How does a small helical protein grip a surface built largely of flexible methionines, aromatic rings and glycines, with charged residues around them? Oily side chains offer few directional bonds, while glycines leave backbone polar groups exposed. That is the problem posed by this site on a bacterial RNA methyltransferase, or possibly one domain of it. Every structure and binding effect described here is a computational prediction, not a measurement.

Target sequence: MAYDEGLSFRVEEILADTSAFIAKKMFGGIGYLFRGNMTCGVIQNALIVRLSQQDYQTALQKPNTRKFEMTGKEMRGWLLVDPDGTSDDNDLKNWINSALQFSATLPPK

Starting minibinder, 72 residues: ENEEEEEKRVMKKLKKAIKKRAKKLGVSPELYKLMSMFAYGFFKAAVLKNGNGSPEAIMAEIKEAMEEMFEE

A model of the two together, with the target as the first chain:
Amino acid sequence: MAYDEGLSFRVEEILADTSAFIAKKMFGGIGYLFRGNMTCGVIQNALIVRLSQQDYQTALQKPNTRKFEMTGKEMRGWLLVDPDGTSDDNDLKNWINSALQFSATLPPK
Amino acid sequence: ENEEEEEKRVMKKLKKAIKKRAKKLGVSPELYKLMSMFAYGFFKAAVLKNGNGSPEAIMAEIKEAMEEMFEE
């Protein structure tokens, strides 16, 4: 397995309480889609979340967060949270709830 | 310095492989983007944090994961 299955289990427990999601294995991880839009996921040992631009800018100021960049280009709104930032259950839940708030604003695909 | 150049070469190969595989499988543009993001994130984590795997091993894992994603 190419990703932290313990983390993905914790994410799925949180998601089971709020909405129906489709889990989709991705390369090197697993993504959780709400109405066809990715909300969050696990890449290797990090959580990836999709946030509003406002929450994204605020989150970048927090410890254990990193911009997600592809070939030097920032993927605005996509944030990586390293293991120390997800080890606390309340912290993990807060990240996922922020991603859910944004995902709920997106049109279904 | 050679590490940065090697990373760029691997990233170029990775993008090409993902694009070729996505076209072969006929995936949507959104799914192709997600596949690319996850592949890039995995590669960076493997190279930067753990130093795991050769470029060839990483590429093999990418190909296997992409095939698994489209077996439904």
């Amino acid at each position: 397995m190419a990703y932290d299955e313990g983390l993905s289990f914790r994410v799925e427990e949180i998601l089971a309480d709020t909405s129906a999601f489709i889990a989709k294995k991705m390369f090197g991880g697993i993504g959780y889609l709400f109405r066809g839009n990715m909300t969050c996921g696990v890449i290797q040992n990090a959580l990836i979340v999709r946030l509003s631009q406002q929450d994204y800018q605020t989150a970048l100021q927090k410890p254990n967060t990193r911009k997600f960049e592809m070939t030097g280009k920032e993927m605005r709104g996509w944030l990586l949270v390293d293991p120390d930032g997800t080890s606390d259950d309340n912290d993990l839940k807060n990240w996922i709830n922020s991603a859910l708030q944004f995902s709920a604003t997106l049109p279904p695909k | 310095e050679n590490e940065e150049e090697e990373e760029k070469r691997v990233m170029k190969k990775l993008k090409k492989a993902i694009k070729k595989r996505a076209k072969k499988l006929g995936v949507s543009p959104e799914l192709y983007k997600l596949m690319s993001m996850f592949a890039y994130g995995f590669f960076k984590a493997a190279v930067l944090k753990n130093g795991n795997g050769s470029p060839e091993a990483i590429m093999a894992e990418i190909k296997e994961a992409m095939e698994e994603m489209f077996e439904e």

Changes are always made in the binder. Each variant is built on and compared with the template, the best design so far. The first template has no reliably predicted placement on the target.

Q: Does K15→N/F42→I/E72→D raise, lower or preserve predicted binding?

A: It lowers it. The changes remove a charge from helix 1, replace a ring in helix 2 and shorten the terminal acid. Neither design docks convincingly, so contacts cannot explain the drop. The template stays.

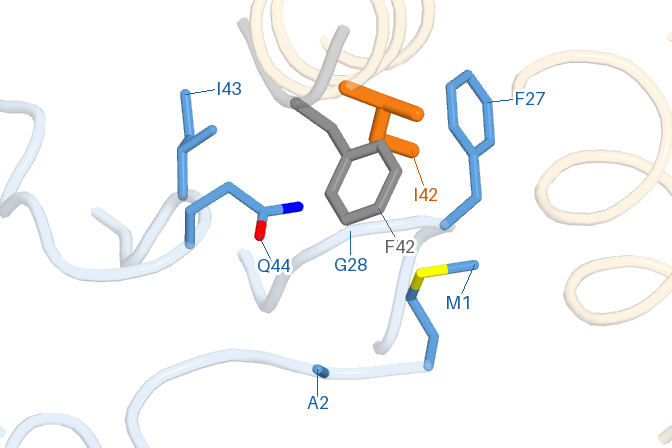
F42→I near target F27, I43 and Q44, with the old side chain gray, the new one orange and target residues blue. Each close-up shows one of several predicted models, with close polar atoms joined by dashes; only those that persist from model to model count as bonds in the text.

Q: Would the binder be expected to bind better or worse after Y40→F/F42→S/E61→L?

A: Neither, it should be similar. Helix 2 loses a hydroxyl and a ring, and helix 3 trades an acid for leucine. The placement remains uncertain, and the template is kept.

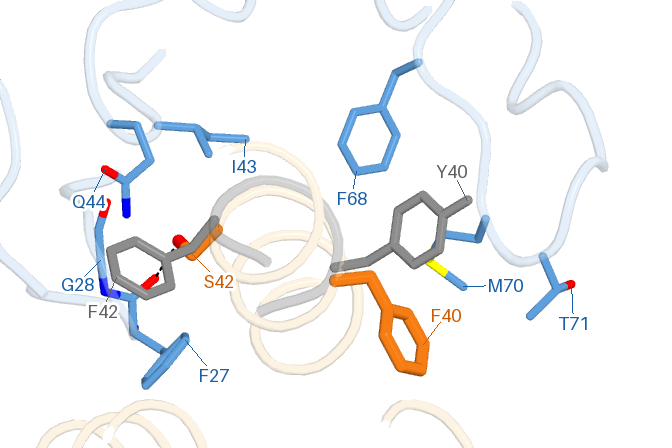
F42→S and Y40→F with target F27, Q44, F68 and M70.

Q: Can I order E30→D/I62→N/A65→E without worrying about losing predicted binding?

A: Yes, it should hold about steady. Helix 2 gets a shorter acid and helix 3 becomes more polar. With no dependable interface to disturb, this says little about tolerance, and the changes are set aside.

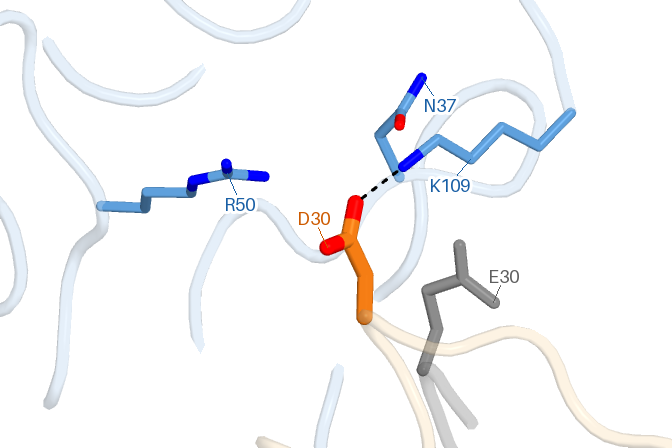
E30→D near target N37, R50 and K109.

Q: How does K15→R/E30→R/E72→K affect the computed favourability of binding?

A: It goes down. Two acids become bases, which might be unwelcome near the target's lysines, but no trustworthy structure supports that guess. The template stays.

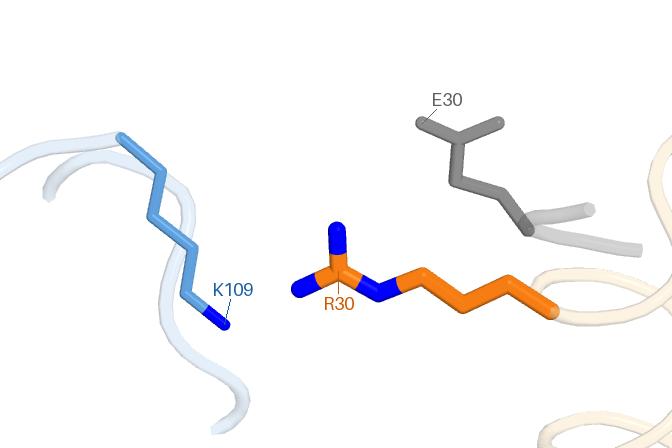
E30→R near target K109, with the old binder laid onto the new pose.

Q: Is L34→A/E61→L/A65→L tolerated without loss of predicted affinity?

A: No, affinity is lost in the model. Hydrophobic bulk leaves helix 2 and is added to helix 3. Docking is still unresolved, so the cause is unclear, and the changes are dropped.

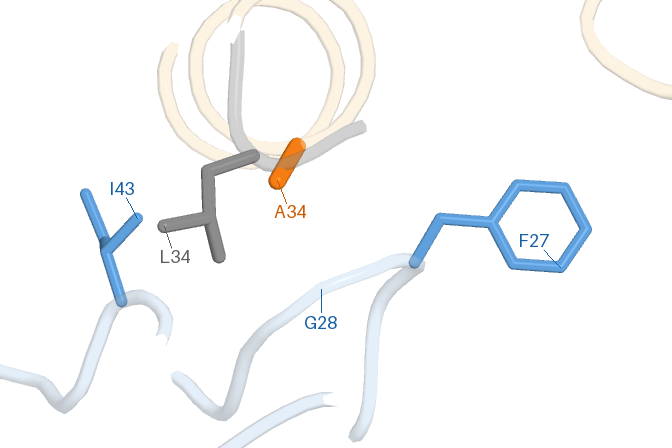
L34→A near target F27, G28 and I43, with the old binder laid onto the new pose.

Q: Could you tell me whether K8→E/K15→F/G41→S tends to improve or spoil modelled binding?

A: It tends to improve it, and a well-defined complex appears. Binder F15, in helix 1, rests against target M70, a pairing of ring and sulfur common in proteins. Binder S41, in helix 2, meets target F68 and hydrogen-bonds through its backbone to target Q44. Replacing glycine may also steady that helix. Binder E8 makes no lasting contact. No change can be credited alone, and all three enter the template.

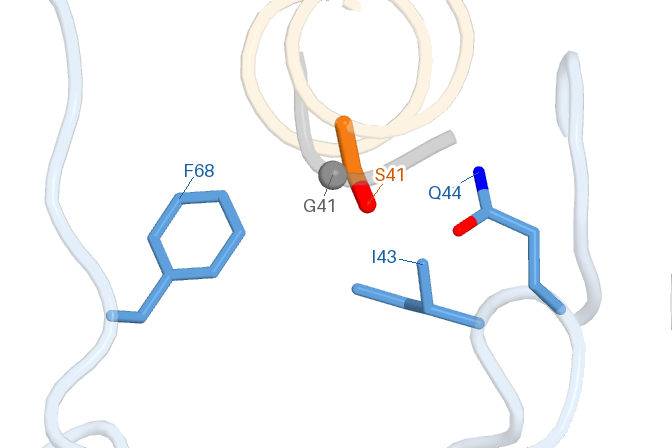
G41→S with target I43, Q44 and F68.

Q: Does E30→G/L34→F/A39→F raise, lower or preserve predicted binding?

A: It lowers it sharply, and the defined complex is lost. All three positions lie in helix 2. In the template, E30 forms salt bridges with target R50 and K109, L34 nestles against target M26, M38 and W78, and A39 touches target F27. Glycine removes the charge, and the new rings may crowd spaces that suit smaller groups. The template stays.

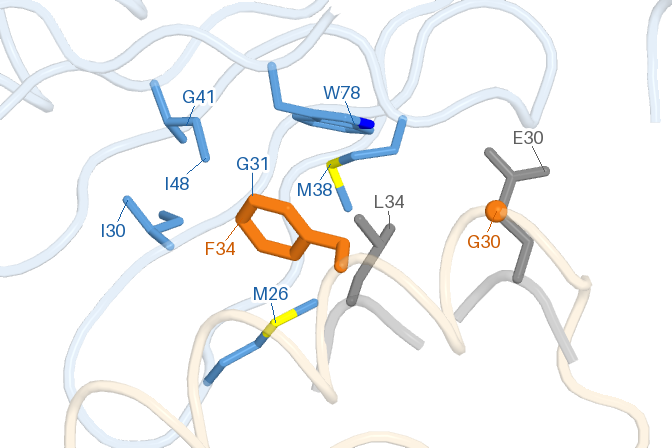
L34→F and E30→G with target M26, I30, M38 and W78.

Q: Would the binder be expected to bind better or worse after M35→Q/F38→W/F42→W?

A: Much better. In helix 2, binder F38 already lies against target M26, F27, G29, I30, M38 and I43. W38 keeps those, extends to target G31, V42 and I48, and hydrogen-bonds to the V42 backbone. Its larger ring carries an NH that phenylalanine lacks, which seems to suit a hydrophobic pocket with exposed backbone.

Binder W42 keeps target F27 and adds M1, while Q35, like the methionine before it, only skims the surface. In helix 3, A65 and E68 now reach target M1 and M69 reaches target K25, although binder L31 loses target M26. The tryptophans are plausible contributors, but neither is tested alone. This variant becomes the template.

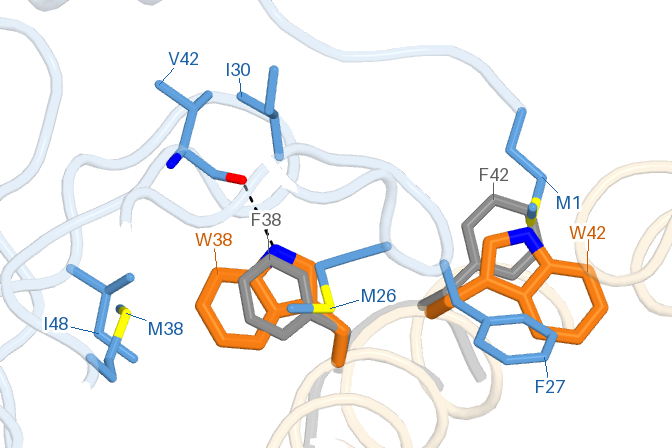
F38→W and F42→W with target M1, M26, F27, V42 and I48.

Q: Can I order E6→L/E30→D/Y40→F without worrying about losing predicted binding?

A: No, binding likely drops steeply, and no clear placement survives. Binder E6 has no lasting contact, and E30 now only grazes the region around target R50 and K109. Binder Y40 lies on target M70 and T71 and hydrogen-bonds to the T71 backbone. Phenylalanine lacks its hydroxyl, making that bond a reasonable suspect. The template stays.

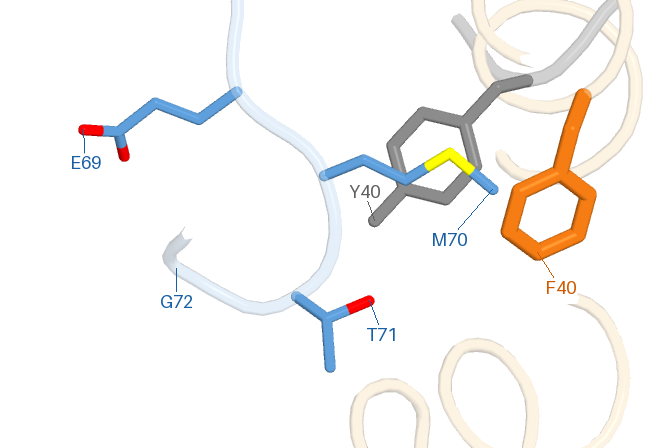
Y40→F beside target E69, M70, T71 and G72.

Q: How does I18→F/L34→S/A46→L affect the computed favourability of binding?

A: It goes far down, with docking again uncertain. In the template, I18 of helix 1 touches target F27, while A46 has no steady partner. Serine at 34 is small and polar where leucine covers target M26, M38 and W78, so it may leave that oily patch poorly filled. The variant is discarded.

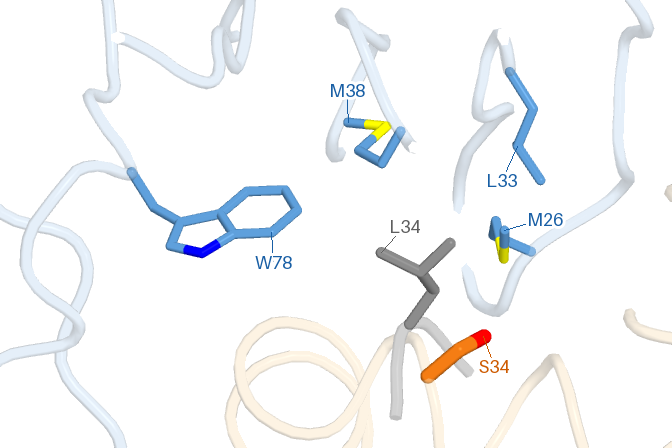
L34→S with target M26, M38 and W78, the variant laid onto the earlier design's pose.

Q: Is S36→A/W38→F/E68→K tolerated without loss of predicted affinity?

A: No, much of it is lost, though the binder still docks. Position 36 brushes target M70 either way. Binder F38 gives up target G31, V42 and I48 along with the backbone hydrogen bond. Binder K68 loses glutamate's packing and backbone bond at target M1. New contacts, including binder Q35 bonding to the target F27 backbone, apparently do not compensate. The template stays.

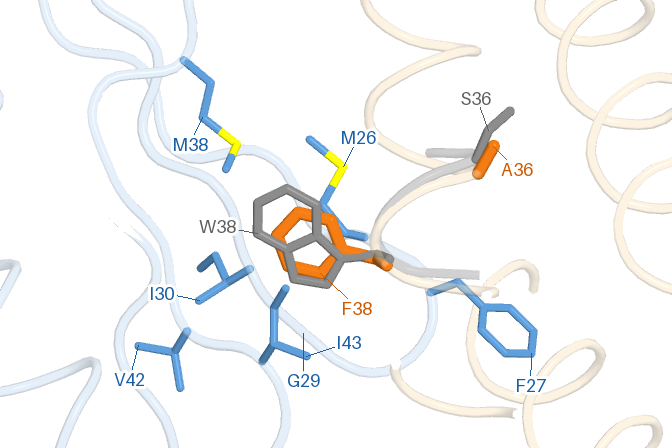
W38→F and S36→A with target M26, F27, I30 and V42.

Q: Could you tell me whether L31→F/M37→E/Y40→F tends to improve or spoil modelled binding?

A: It tends to spoil it badly, leaving no reliable complex. In the template, L31 leans on target K24, and M37 fits among target F68, M70 and W78. Burying glutamate in that nonpolar patch would probably be costly, and position 40 again lacks its hydroxyl. None of the changes is kept.

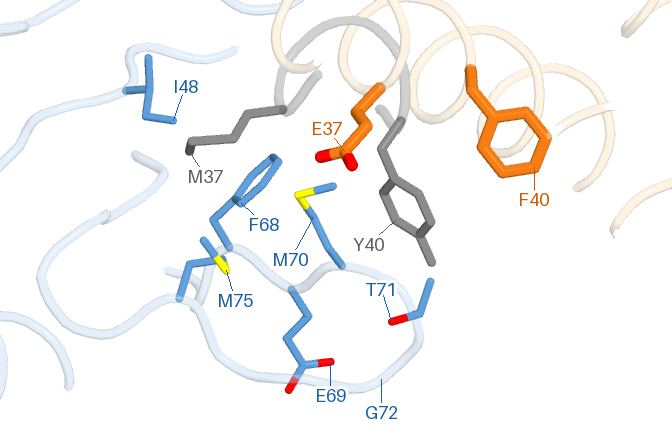
M37→E and Y40→F with target F68, M70 and T71, the variant laid onto the earlier design's pose.

Q: Does I18→F/E68→R/F70→L raise, lower or preserve predicted binding?

A: It lowers it greatly. Binder I18 and F70 both touch target F27, and E68 holds target M1, but none of their replacements keeps a steady contact. Binder M66 also loses target F27, while I62 gains it. The fit around that ring seems to need more than hydrophobicity. The template stays.

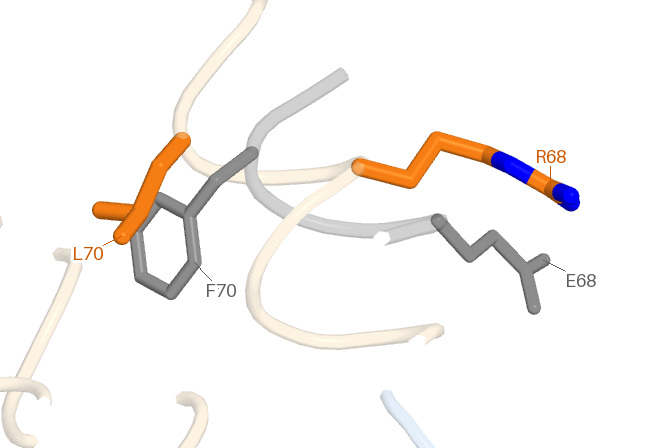
E68→R and F70→L, with the old binder laid onto the new pose and no target residue close enough to draw.

Q: Would the binder be expected to bind better or worse after S36→Q/A39→I/Y40→W?

A: Much worse, apparently. Locally the contacts look reasonable: binder Q36 engages target M70 more fully, I39 keeps target F27, and W40 still covers target M70 and T71, its backbone partner switching from T71 to E69. Elsewhere, binder I18 loses target F27, and A65 and E68 lose interactions with target M1. The added bulk may ease the flanking helices away. The template stays.

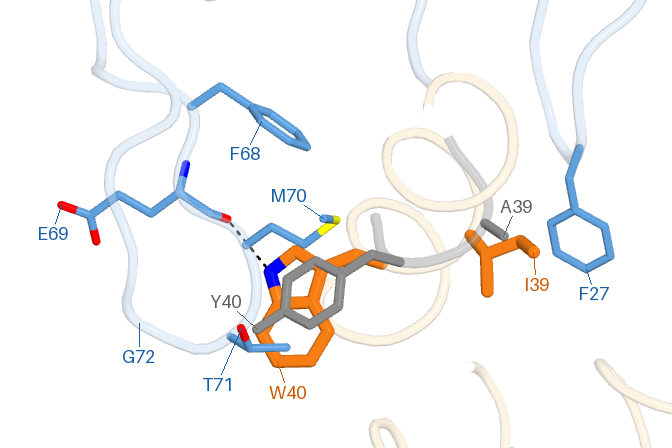
Y40→W and A39→I with target F27, E69, M70 and T71.

Q: Can I order L31→S/E68→S/M69→V without worrying about losing predicted binding?

A: No, binding likely falls a long way. Binder S31 hardly reaches target K24, S68 lets go of target M1, and V69 keeps target F27 but loses K25 and M26. The binder shifts, and its L34 leaves target M26 and W78. Shorter side chains seem unable to span this edge, and they are not adopted.

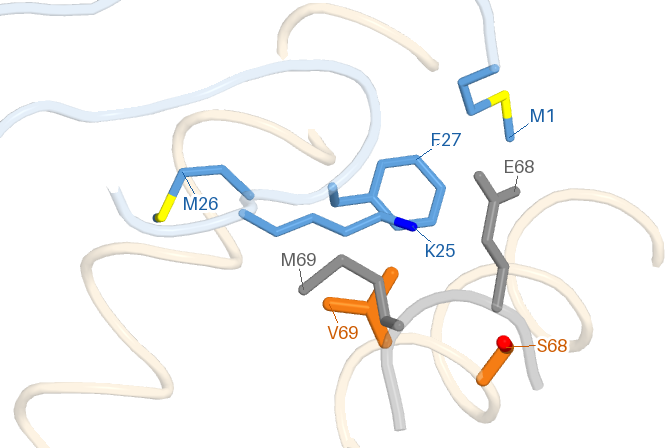
M69→V and E68→S with target M1, K25, M26 and F27.

Q: How does E30→D/K33→E/W42→F affect the computed favourability of binding?

A: It goes down markedly. Binder D30 gains a salt bridge with target K109, but E33 loses lysine's light touch on target M75, and F42 keeps target F27 without reaching M1. Binder I18, L34 and S41 also shed contacts. The salt bridge and new bonds from binder Q35 to the target backbone seem a poor trade for that packing. The template stays.

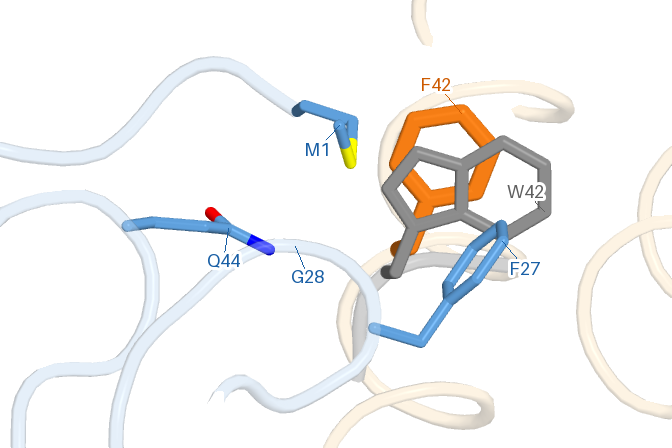
W42→F with target M1, F27, G28 and Q44.

Q: Is M37→K/A65→E/M69→W tolerated without loss of predicted affinity?

A: No, the loss is large and the placement becomes doubtful. Lysine brings charge to where binder M37 meets target F68, M70 and W78, and glutamate does so where A65 meets target M1 and F27. Tryptophan may also be too rigid to follow binder M69 along target K25, M26 and F27. The variant is discarded.

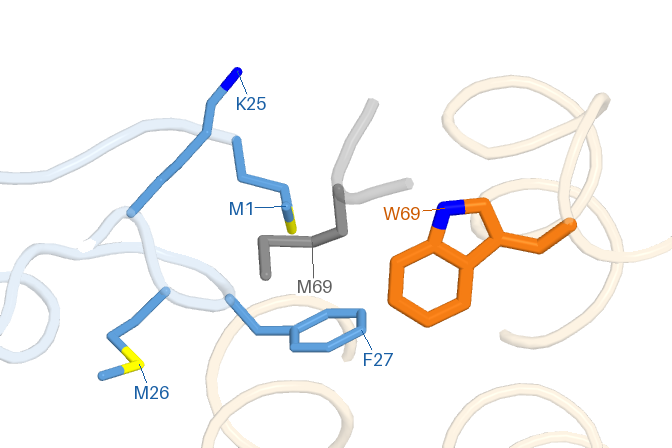
M69→W with target M1, K25, M26 and F27, the variant laid onto the earlier design's pose.

Q: Could you tell me whether L31→E/K33→W/S36→E tends to improve or spoil modelled binding?

A: It tends to spoil it severely, with no dependable docking left. In the template, L31 lies on target K24, while K33 and S36 only brush target M75 and M70. Such modest contacts do not readily explain so large a loss. The template stays.

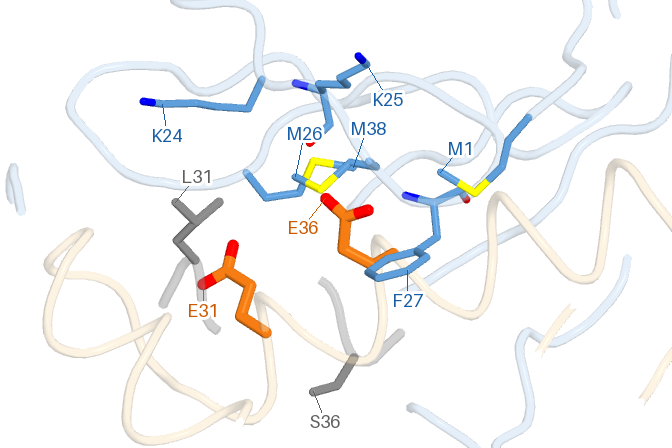
L31→E and S36→E with target K24, M26 and M38, the variant laid onto the earlier design's pose.

Q: Does I18→L/S41→P/E68→K raise, lower or preserve predicted binding?

A: It lowers it greatly, and the binder shifts. Binder S41 sits against target I43 and F68 and hydrogen-bonds to Q44. Proline keeps none of this and, lacking a backbone NH, may distort helix 2. Binder L18 and K68 lose target F27 and M1 respectively, and even the unchanged W38 slips off target F27. The template stays.

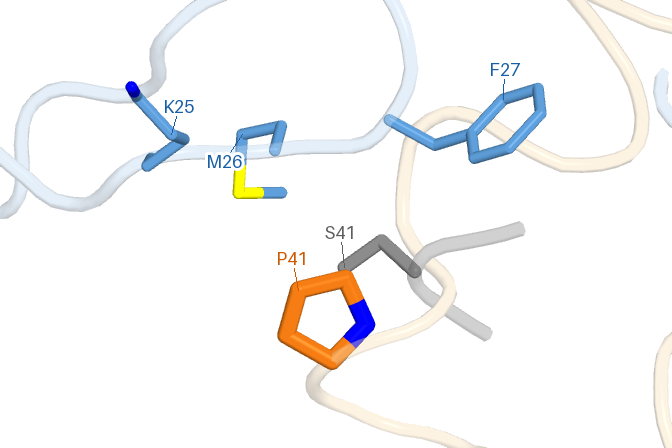
S41→P near target K25, M26 and F27, with the old binder laid onto the new pose.

The best design overall carries K8→E/K15→F/M35→Q/F38→W/G41→S/F42→W. It is predicted to bind far better than the start, through a confidently modelled interface.

Final sequence: ENEEEEEERVMKKLFKAIKKRAKKLGVSPELYKLQSMWAYSWFKAAVLKNGNGSPEAIMAEIKEAMEEMFEE

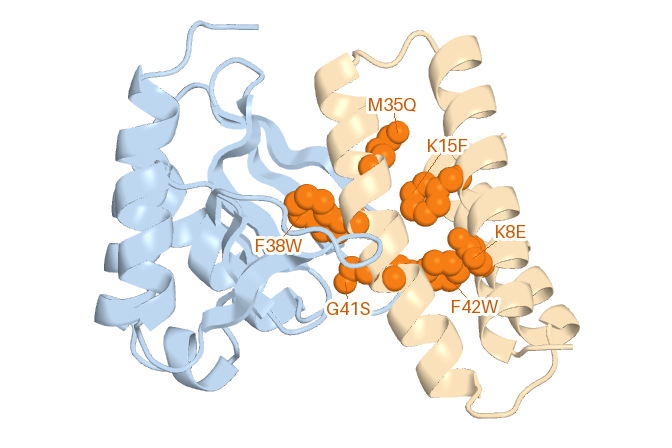
The whole final complex, with the target pale blue, the binder pale orange and side chains that differ from the start as orange spheres.

What does this target want? Because the changes come in groups, preferences at single positions are inferences. The predictions favor an interface centred on binder helix 2, with W38 filling the hydrophobic pocket and bonding to the target V42 backbone, and W42 spanning target M1 and F27. Binder L34 and M37 supply medium-sized nonpolar groups beside target W78, and L31 covers target K24. Binder Y40 and S41 combine packing with hydrogen bonds to target T71 and Q44.

On the flanks, the predictions favor binder F15 against target M70, and I18, M66, M69 and F70 around target F27, with small alanines at 39 and 65. Binder E68 bonds to the target M1 backbone, and E71 pairs with target K25.

They argue against charge at binder positions 37 and 65, smaller rings at 38 and 42, losing the hydroxyl at 40, proline in helix 2, and shortening or reversing the acid at 68. Extra bulk is no general remedy, since variants enlarging 34, 39 or 69 are all predicted to bind much worse.